# Reading a minibinder's interface with a PadR-type protein

The target is the transcription regulator PadR N-terminal domain-containing protein from Sporosarcina.

Target sequence: MNIPSFQQAVGFSVGDALAMFLLRSILERENYSRALYEQFNLEFPGRSVSYEYVARTANYLEKDGFLSSQIEGRKKIFRVTGEGIKRLQEYEKVYAHRFSEVSTVIDRFYYFLTRNGLPAQGEVEPLHEDFRSFISKLLSVKDVVRFMALRLSLTRPSFYMAEVQDQLNSLFGWAPSNGYMYNVAREMEETNVLVGYWPDERRTVRILYKTEESEHFYGIVAASLTERVTQVRKYLHYVLRVVSDEEAM

Starting minibinder sequence: MKKSPLTKDEIKKLKKLAKKAKKGDKKAKKELKKLIKKLLDRMVKNKNITPKHAKTIGYKALFALSDLDDEDNQFEKDKLDKVLDELES

Predicted starting complex, target first:
Amino acid sequence: MNIPSFQQAVGFSVGDALAMFLLRSILERENYSRALYEQFNLEFPGRSVSYEYVARTANYLEKDGFLSSQIEGRKKIFRVTGEGIKRLQEYEKVYAHRFSEVSTVIDRFYYFLTRNGLPAQGEVEPLHEDFRSFISKLLSVKDVVRFMALRLSLTRPSFYMAEVQDQLNSLFGWAPSNGYMYNVAREMEETNVLVGYWPDERRTVRILYKTEESEHFYGIVAASLTERVTQVRKYLHYVLRVVSDEEAM
Amino acid sequence: MKKSPLTKDEIKKLKKLAKKAKKGDKKAKKELKKLIKKLLDRMVKNKNITPKHAKTIGYKALFALSDLDDEDNQFEKDKLDKVLDELES
Repeated sequence: MNIPSFQQAVGFSVGDALAMFLLRSILERENYSRALYEQFNLEFPGRSVSYEYVARTANYLEKDGFLSSQIEGRKKIFRVTGEGIKRLQEYEKVYAHRFSEVSTVIDRFYYFLTRNGLPAQGEVEPLHEDFRSFISKLLSVKDVVRFMALRLSLTRPSFYMAEVQDQLNSLFGWAPSNGYMYNVAREMEETNVLVGYWPDERRTVRILYKTEESEHFYGIVAASLTERVTQVRKYLHYVLRVVSDEEAM
Repeated sequence: MKKSPLTKDEIKKLKKLAKKAKKGDKKAKKELKKLIKKLLDRMVKNKNITPKHAKTIGYKALFALSDLDDEDNQFEKDKLDKVLDELES
């Protein structure tokens, strides 16, 4: 699992996740570092953090004015300040919407590739323009285009790249730009992944179809994309649980 | 453990070229592509791998090297490392 590269792509660190978890948990019940450490590791198995990191983060939040504390017996009990509540609300507003939208697109890819998870319900709405770049930072756009083009080549006698773009939008709510689509198509023709021709002299529409090697290429690309989508999905579900505190899955 | 079909010098050369290719060295990319093809051809001739397995590794290498040219796709360098791991096994 490559957590640091995903963090950089979406601008949400392990430290951000822990800080948000602490603010939310302490707001629900004032508490001390050991109990908070135990709660985090119970809720997010496989994403474990050290006790020392939890304690340091809580103390850092206190230093910055988001928490206050009081010694009660042998325990340092944290409470959320007014500024801490504002900070939590900011985190929730910014990140919950972003990751909910992006995760929806990734879940559609995941279901399509694996038949696991939940199928899309109702019409597939386009990903908000402000969030479109996150998909290209999380997935290999070339592999997405290759996958869909190769899938069409194996299920249709011929196709156009406009149909590939339409399928991506229809199934997932996201597709790359027209220019990028045609650049990837050119690459696939140059490498004999696909073959194309102009049906007339005007050269207005390029028709594509499979080669003898296309099924083999499809297998390779599908496996690569599935692996990446699975990793990204796990990360986004983790982050979404942190930012939205959802009990469902 | 199973012996690698590659010599220690060949493994060292693959890793050196891969490091340069990841940094954008186009000459190293060309040399790496040529070396991978040469090694796969030899491995098939010597029956270290099947022609189908060599073709699969070759296609993975083709995509991994193509993806290095995409500046927006910098985190895809792992594809090349996986290809090298398959060659060494």

All structures here are modeled, and every effect on binding is an estimate that no experiment has tested.

## The face of helix 3 and the adjoining loop

With Tyr59Phe + Phe63Tyr + Ser66Phe applied to the binder's helix 3, predicted binding is enhanced. Phe59 gives up a hydrogen bond to target Glu213 but keeps its packing and adds target Val193. Tyr63 brings a hydroxyl that hydrogen-bonds to the target's Thr191 and Glu187 backbone. Phe66 trades serine's hydrogen bonds for packing against those same two residues. No single replacement can take the credit, and all three enter the working design.

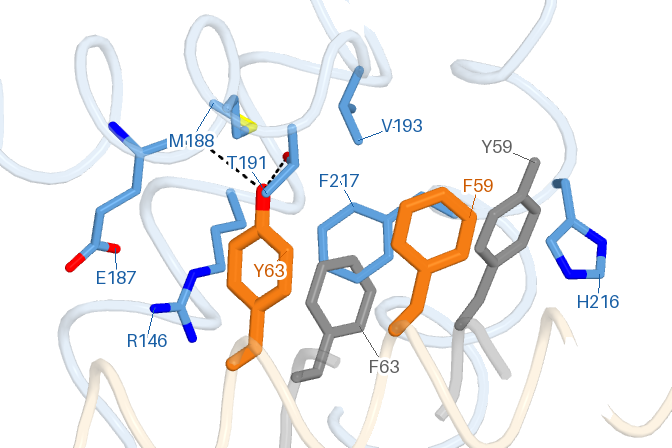
Phe63Tyr and Tyr59Phe near target Glu187, Thr191 and Phe217, with old side chains gray, new ones orange and target residues blue. The close-ups each come from a single predicted structure, whose polar contacts are dashed; the discussion ignores those that don't recur across predictions.

For the Phe75Tyr variant, the modeled interface binds worse. In the binder's loop, Phe75 rests against target Lys137, Leu138, Leu139 and Arg228. Tyrosine keeps only Arg228 of these and picks up target Ser140, suggesting that the hydroxyl fits poorly by the leucines. Phe75 stays.

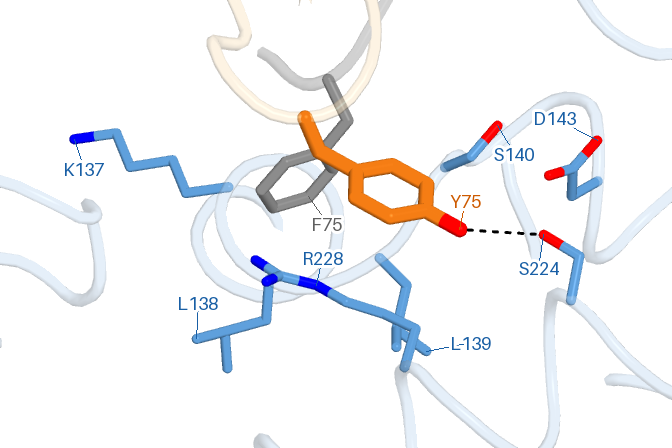
Phe75Tyr beside target Lys137, Leu138, Leu139, Ser140 and Arg228.

## Around the target's Lys142, Asp143 and Arg146

As a result of Asp67Asn, predicted affinity decreases sharply. The binder's Asp67, on helix 3, forms a salt bridge with target Arg146. Asparagine is similar in size but neutral, and this design cannot be placed reliably on the target. The charge therefore seems to matter, despite the target's acidic Asp143 and Glu187 nearby, and Asp67 is kept.

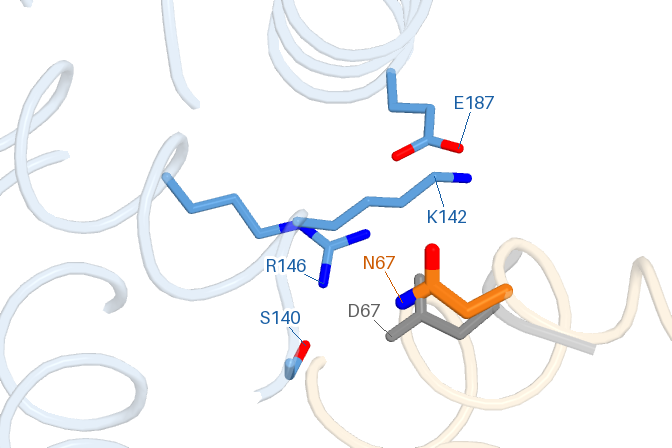
Asp67Asn, laid onto the working design's pose, near target Lys142, Arg146 and Glu187.

After Phe66Ile + Asp67Gln + Asp70Asn, the binder is expected to bind far more loosely. This design removes the ring at 66, the charge facing target Arg146, and the charge of loop residue Asp70, which lies against target Lys142 and hydrogen-bonds to target Tyr180. No dependable complex emerges, and the design is dropped. Neutralizing position 67 could be enough to explain that.

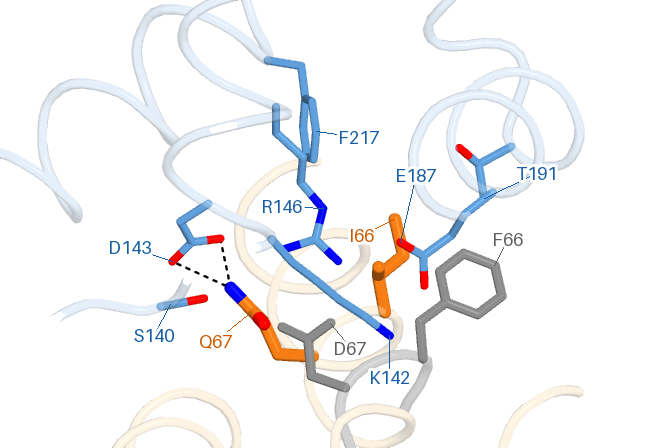
Asp67Gln and Phe66Ile among target Lys142, Arg146, Glu187 and Thr191.

Thr56Ser + Asp70Leu + Lys79Arg strongly disfavors binding in the prediction. In the working design, Thr56 on helix 3 contacts target His216 and Ile220, while Lys79 on helix 4 pairs with target Asp143. Serine and arginine are conservative replacements, whereas leucine cannot make Asp70's hydrogen bond. With the binder's placement uncertain, the effects cannot be separated, and none of the three is kept.

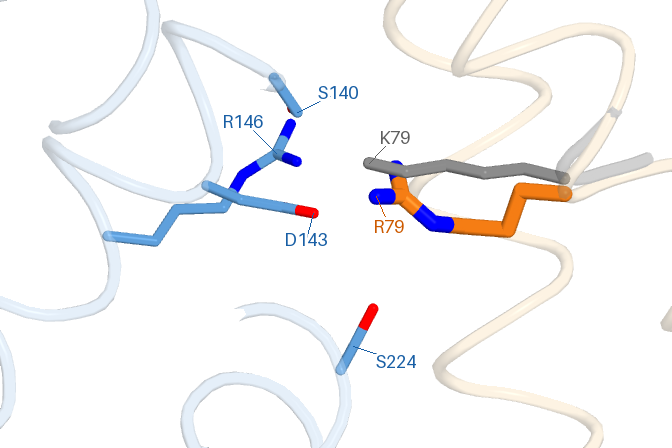
Lys79Arg, superimposed on the working design's pose, near target Asp143 and Arg146.

## Helix 3 along the target's Thr191, His216 and Phe217

With Lys52Met + Thr56Asp + Tyr63Phe applied, computed binding is reduced. Met52 still packs against target His216, and Asp56 preserves the hydrogen bond to it. Phe63 remains well packed but cannot hydrogen-bond to target Thr191 or the Glu187 backbone. The missing hydroxyl is a plausible cause, though it is not isolated. The working design stands.

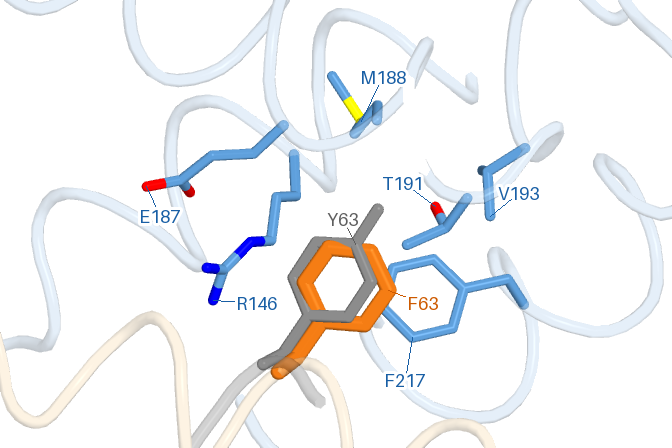
Tyr63Phe with target Glu187, Met188, Thr191 and Phe217.

For the Thr56Ser + Tyr63Phe + Phe75His variant, the interface is predicted to bind worse. Ser56 only grazes target His216 and Ile220, Phe63 again lacks tyrosine's hydrogen bonds, and the more polar His75 retains only target Arg228. Each replacement gives something up, so any could contribute, and all are set aside.

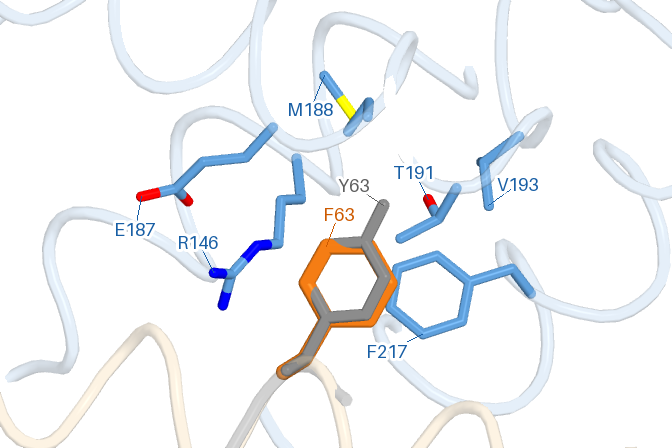
Tyr63Phe amid target Arg146, Thr191, Val193 and Phe217.

As a result of Tyr63Met + Phe66Met + Lys79Tyr, modeled affinity falls steeply. Flexible methionines replace two rings that lie against target Thr191, and tyrosine cannot reproduce the salt bridge from binder Lys79 to target Asp143. Lost shape and lost charge may both matter, but there is no trustworthy arrangement to inspect. The design is discarded.

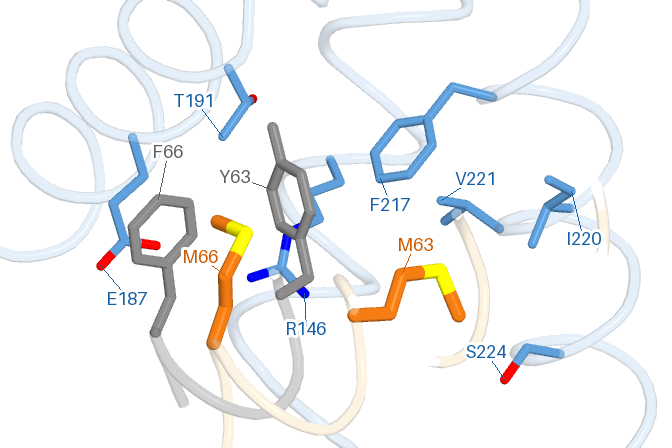
Tyr63Met and Phe66Met near target Arg146, Glu187, Thr191 and Phe217.

## The charged contacts flanking the aromatic residues

After Lys52Thr + Lys79Leu, the binder is predicted to bind much more loosely. Its Lys52 ordinarily leans on target His216, and its Lys79 offsets the charge of target Asp143, which leucine cannot do. The variant finds no convincing position and is not kept. Suspicion falls on position 79, although it has not been changed alone.

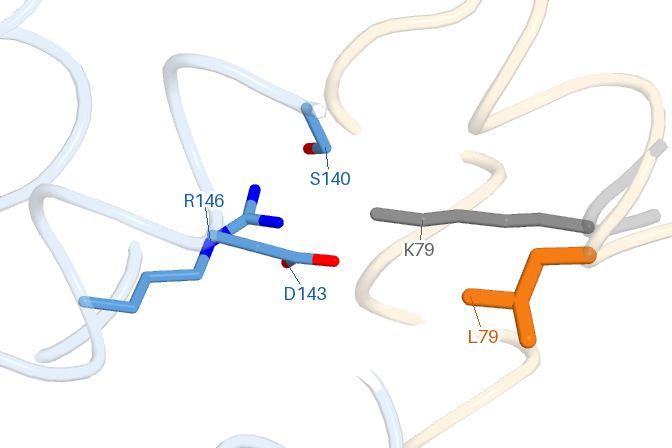
Lys79Leu, overlaid on the working design's pose, with target Ser140, Asp143 and Arg146.

Lys55Leu + Tyr63Phe + Phe75Glu heavily disfavors computed binding. These replacements remove the salt bridge from helix 3 residue Lys55 to target Glu213, delete Tyr63's hydroxyl, and put a charge where Phe75 meets the target's leucines. Their combined cost may be why the model settles on no clear complex. The working design is unchanged.

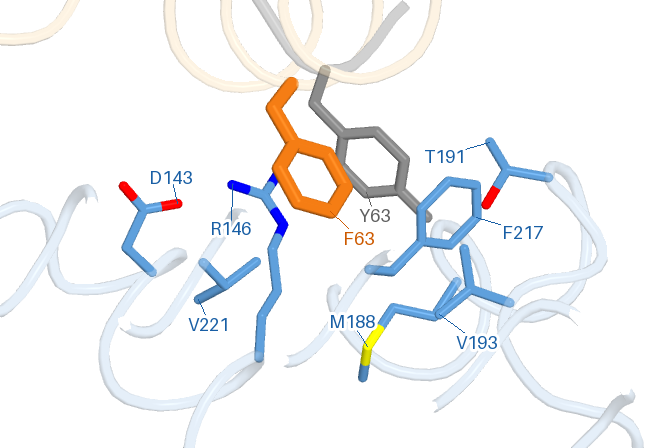
Tyr63Phe surrounded by target Arg146, Met188, Thr191 and Phe217.

With Asp70Leu applied alone, predicted binding is greatly reduced. Leucine offers neither a hydrogen bond to target Tyr180 nor a negative charge beside target Lys142, and the binder's position becomes uncertain. This replacement could thus account for the earlier result with Thr56Ser + Asp70Leu + Lys79Arg, which leaves its two companions unjudged. Asp70 stays.

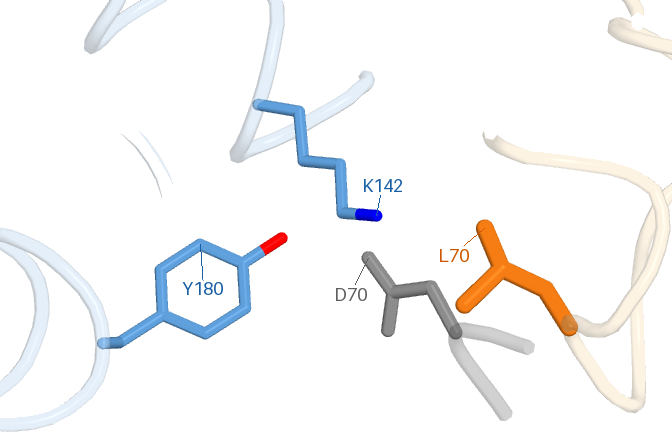
Asp70Leu next to target Lys142 and Tyr180.

For the Phe66Arg variant, the computed interface binds worse. Arg66 gains a salt bridge to target Glu190 but loses the ring's packing against target Glu187 and Thr191. The binder's Tyr63 also loses its hydrogen bond to the Glu187 backbone and its contact with target Met188. The new ion pair apparently does not repay these losses, so Phe66 remains.

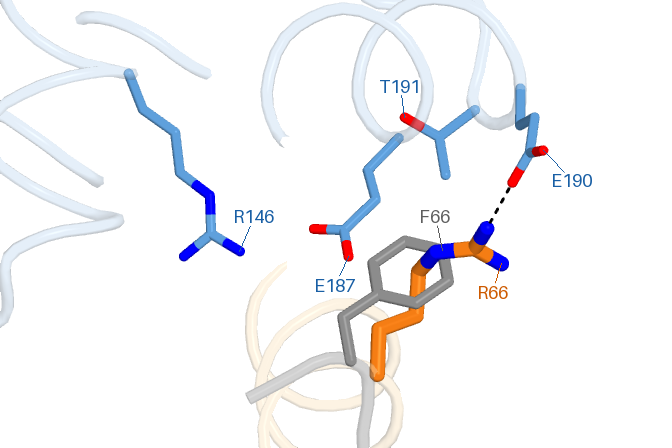
Phe66Arg facing target Glu187, Glu190 and Thr191.

## Helix 4 and the loops

As a result of Lys82Arg, predicted affinity increases. Lys82 on helix 4 pairs with target Glu227 in the starting complex but has no stable partner in the working design. Arginine restores that bridge, perhaps through its longer reach, despite approaching the target's positive Arg228. Binder Lys55 also gains packing against target Glu213. Arg82 joins the working design.

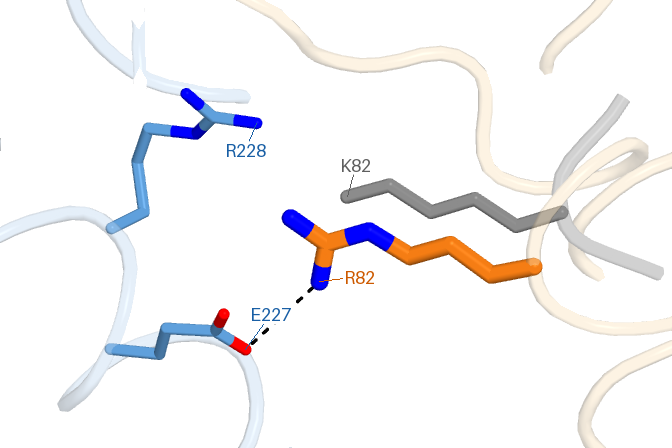
Lys82Arg beside target Glu227 and Arg228.

After Asp78Glu, the binder is expected to bind more loosely. Neither acid makes a lasting contact with the target from this loop position. Small shifts occur elsewhere, including binder Leu62 settling against target Thr191, but the contacts do not explain the result. Asp78 is retained.

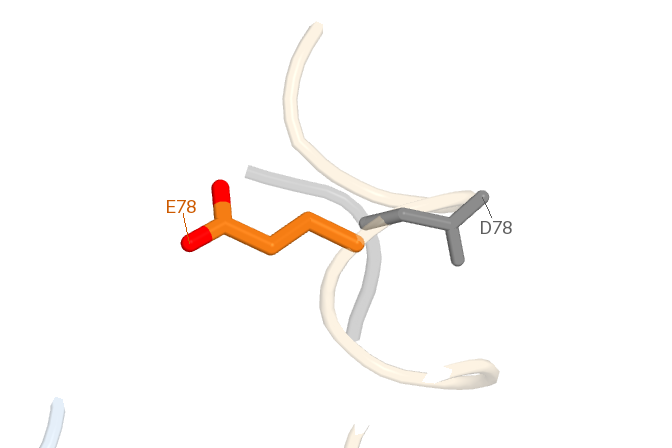
Asp78Glu, with no target residue close enough to draw.

Leu62Thr + Gln74Glu favors binding in the model. On helix 3, either residue at 62 only brushes target Thr191. In the loop, Gln74 hydrogen-bonds to the backbones of target Ser13 and Lys137, whereas Glu74 merely skims target Ser13, Val14 and Gly15. Binder Glu76 also ceases to sit near the like-charged target Asp143, so a loop rearrangement may relieve repulsion, though the direct contacts do not explain the gain. Both replacements are carried forward.

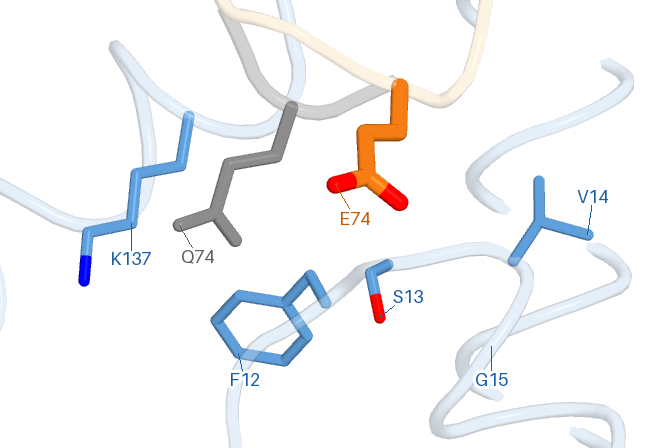
Gln74Glu near target Ser13, Val14, Gly15 and Lys137.

With Lys47Gly applied, predicted binding is roughly maintained. This binder loop position has no persistent target contact with either residue, which fits the neutral outcome. The working design keeps Lys47.

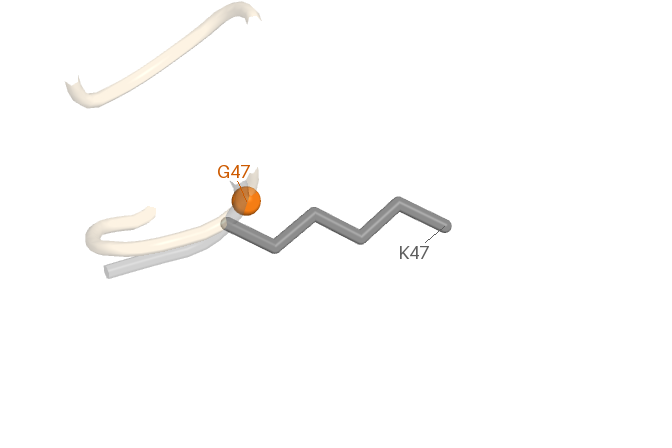
Lys47Gly, with no target residue within drawing distance.

## Acidic and basic side chains along helix 3

For the Asp67Glu + Asp70Met variant, the modeled interface binds far worse. Binder Asp67 now bridges to both Lys142 and Arg146 of the target, while Asp70 makes only glancing contact. Glutamate keeps the charge but adds length, and methionine removes the other acid. Either could be why no reliable complex is found, and neither is adopted.

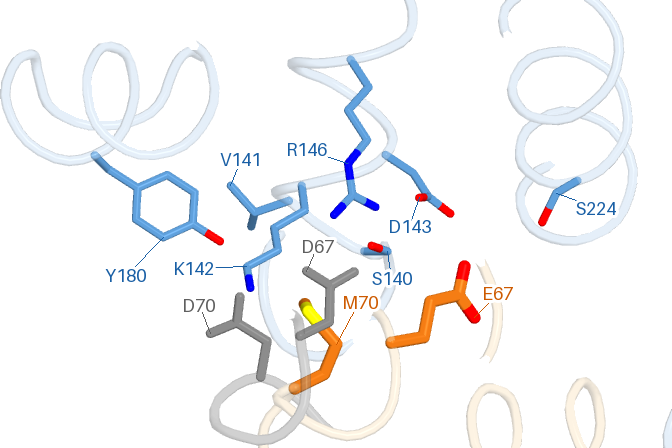
Asp67Glu and Asp70Met among target Lys142, Asp143, Arg146 and Tyr180.

As a result of Lys55Asn + Lys60Leu + Tyr63Leu, computed affinity drops sharply. The design gives up the salt bridge to target Glu213, alters the side chain lying against target Ile220, and removes Tyr63's ring and hydroxyl. Its placement is too uncertain to apportion the loss, and the working design stands.

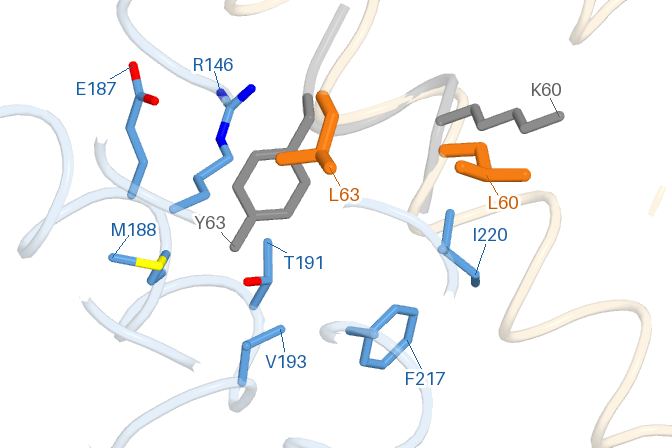
Tyr63Leu and Lys60Leu near target Glu187, Thr191, Phe217 and Ile220.

## The interface as a whole

The best design carries Tyr59Phe + Leu62Thr + Phe63Tyr + Ser66Phe + Gln74Glu + Lys82Arg. It is predicted to bind far better than the starting design, with a confidently modeled interface.

Final sequence: MKKSPLTKDEIKKLKKLAKKAKKGDKKAKKELKKLIKKLLDRMVKNKNITPKHAKTIGFKATYALFDLDDEDNEFEKDKLDRVLDELES

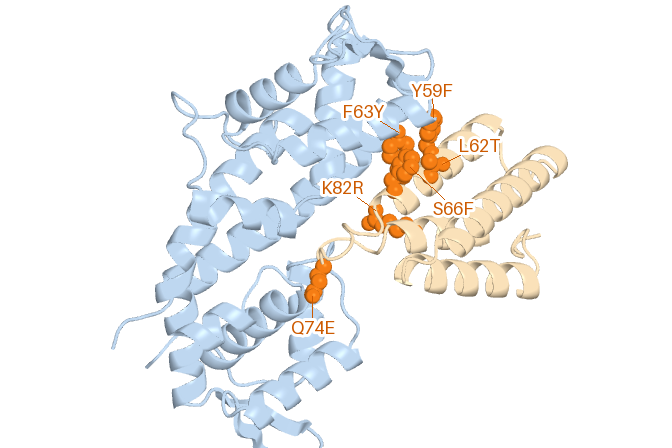
The final complex, with the target pale blue, the binder pale orange and side chains that differ from the start as orange spheres.

The predictions favor an aromatic face on the binder's helix 3. Phe59 covers target Val193, Phe217 and Ile220, Tyr63 combines packing with hydrogen bonds to target Thr191 and the Glu187 backbone, and Phe66 packs alongside. In the loop, they favor phenylalanine over tyrosine at 75, where the ring finally lies against target Phe12, Arg47, Leu138 and Tyr235.

Around these rings, the favored design matches charges: binder Asp67 with target Lys142 and Arg146, binder Lys55 with target Glu213, binder Glu76 with target Arg228, binder Lys79 with target Asp143, and binder Arg82 with target Glu227. Single replacements support Asp67 and Arg82, while Lys55 and Lys79 are changed only in combinations and Glu76 is never varied.

The predictions argue against neutralizing Asp67, making Asp70 hydrophobic, or putting arginine at 66 or more polar residues at 75. With less certainty, since other replacements always come along, they also favor keeping Tyr63's hydroxyl and Lys79's charge.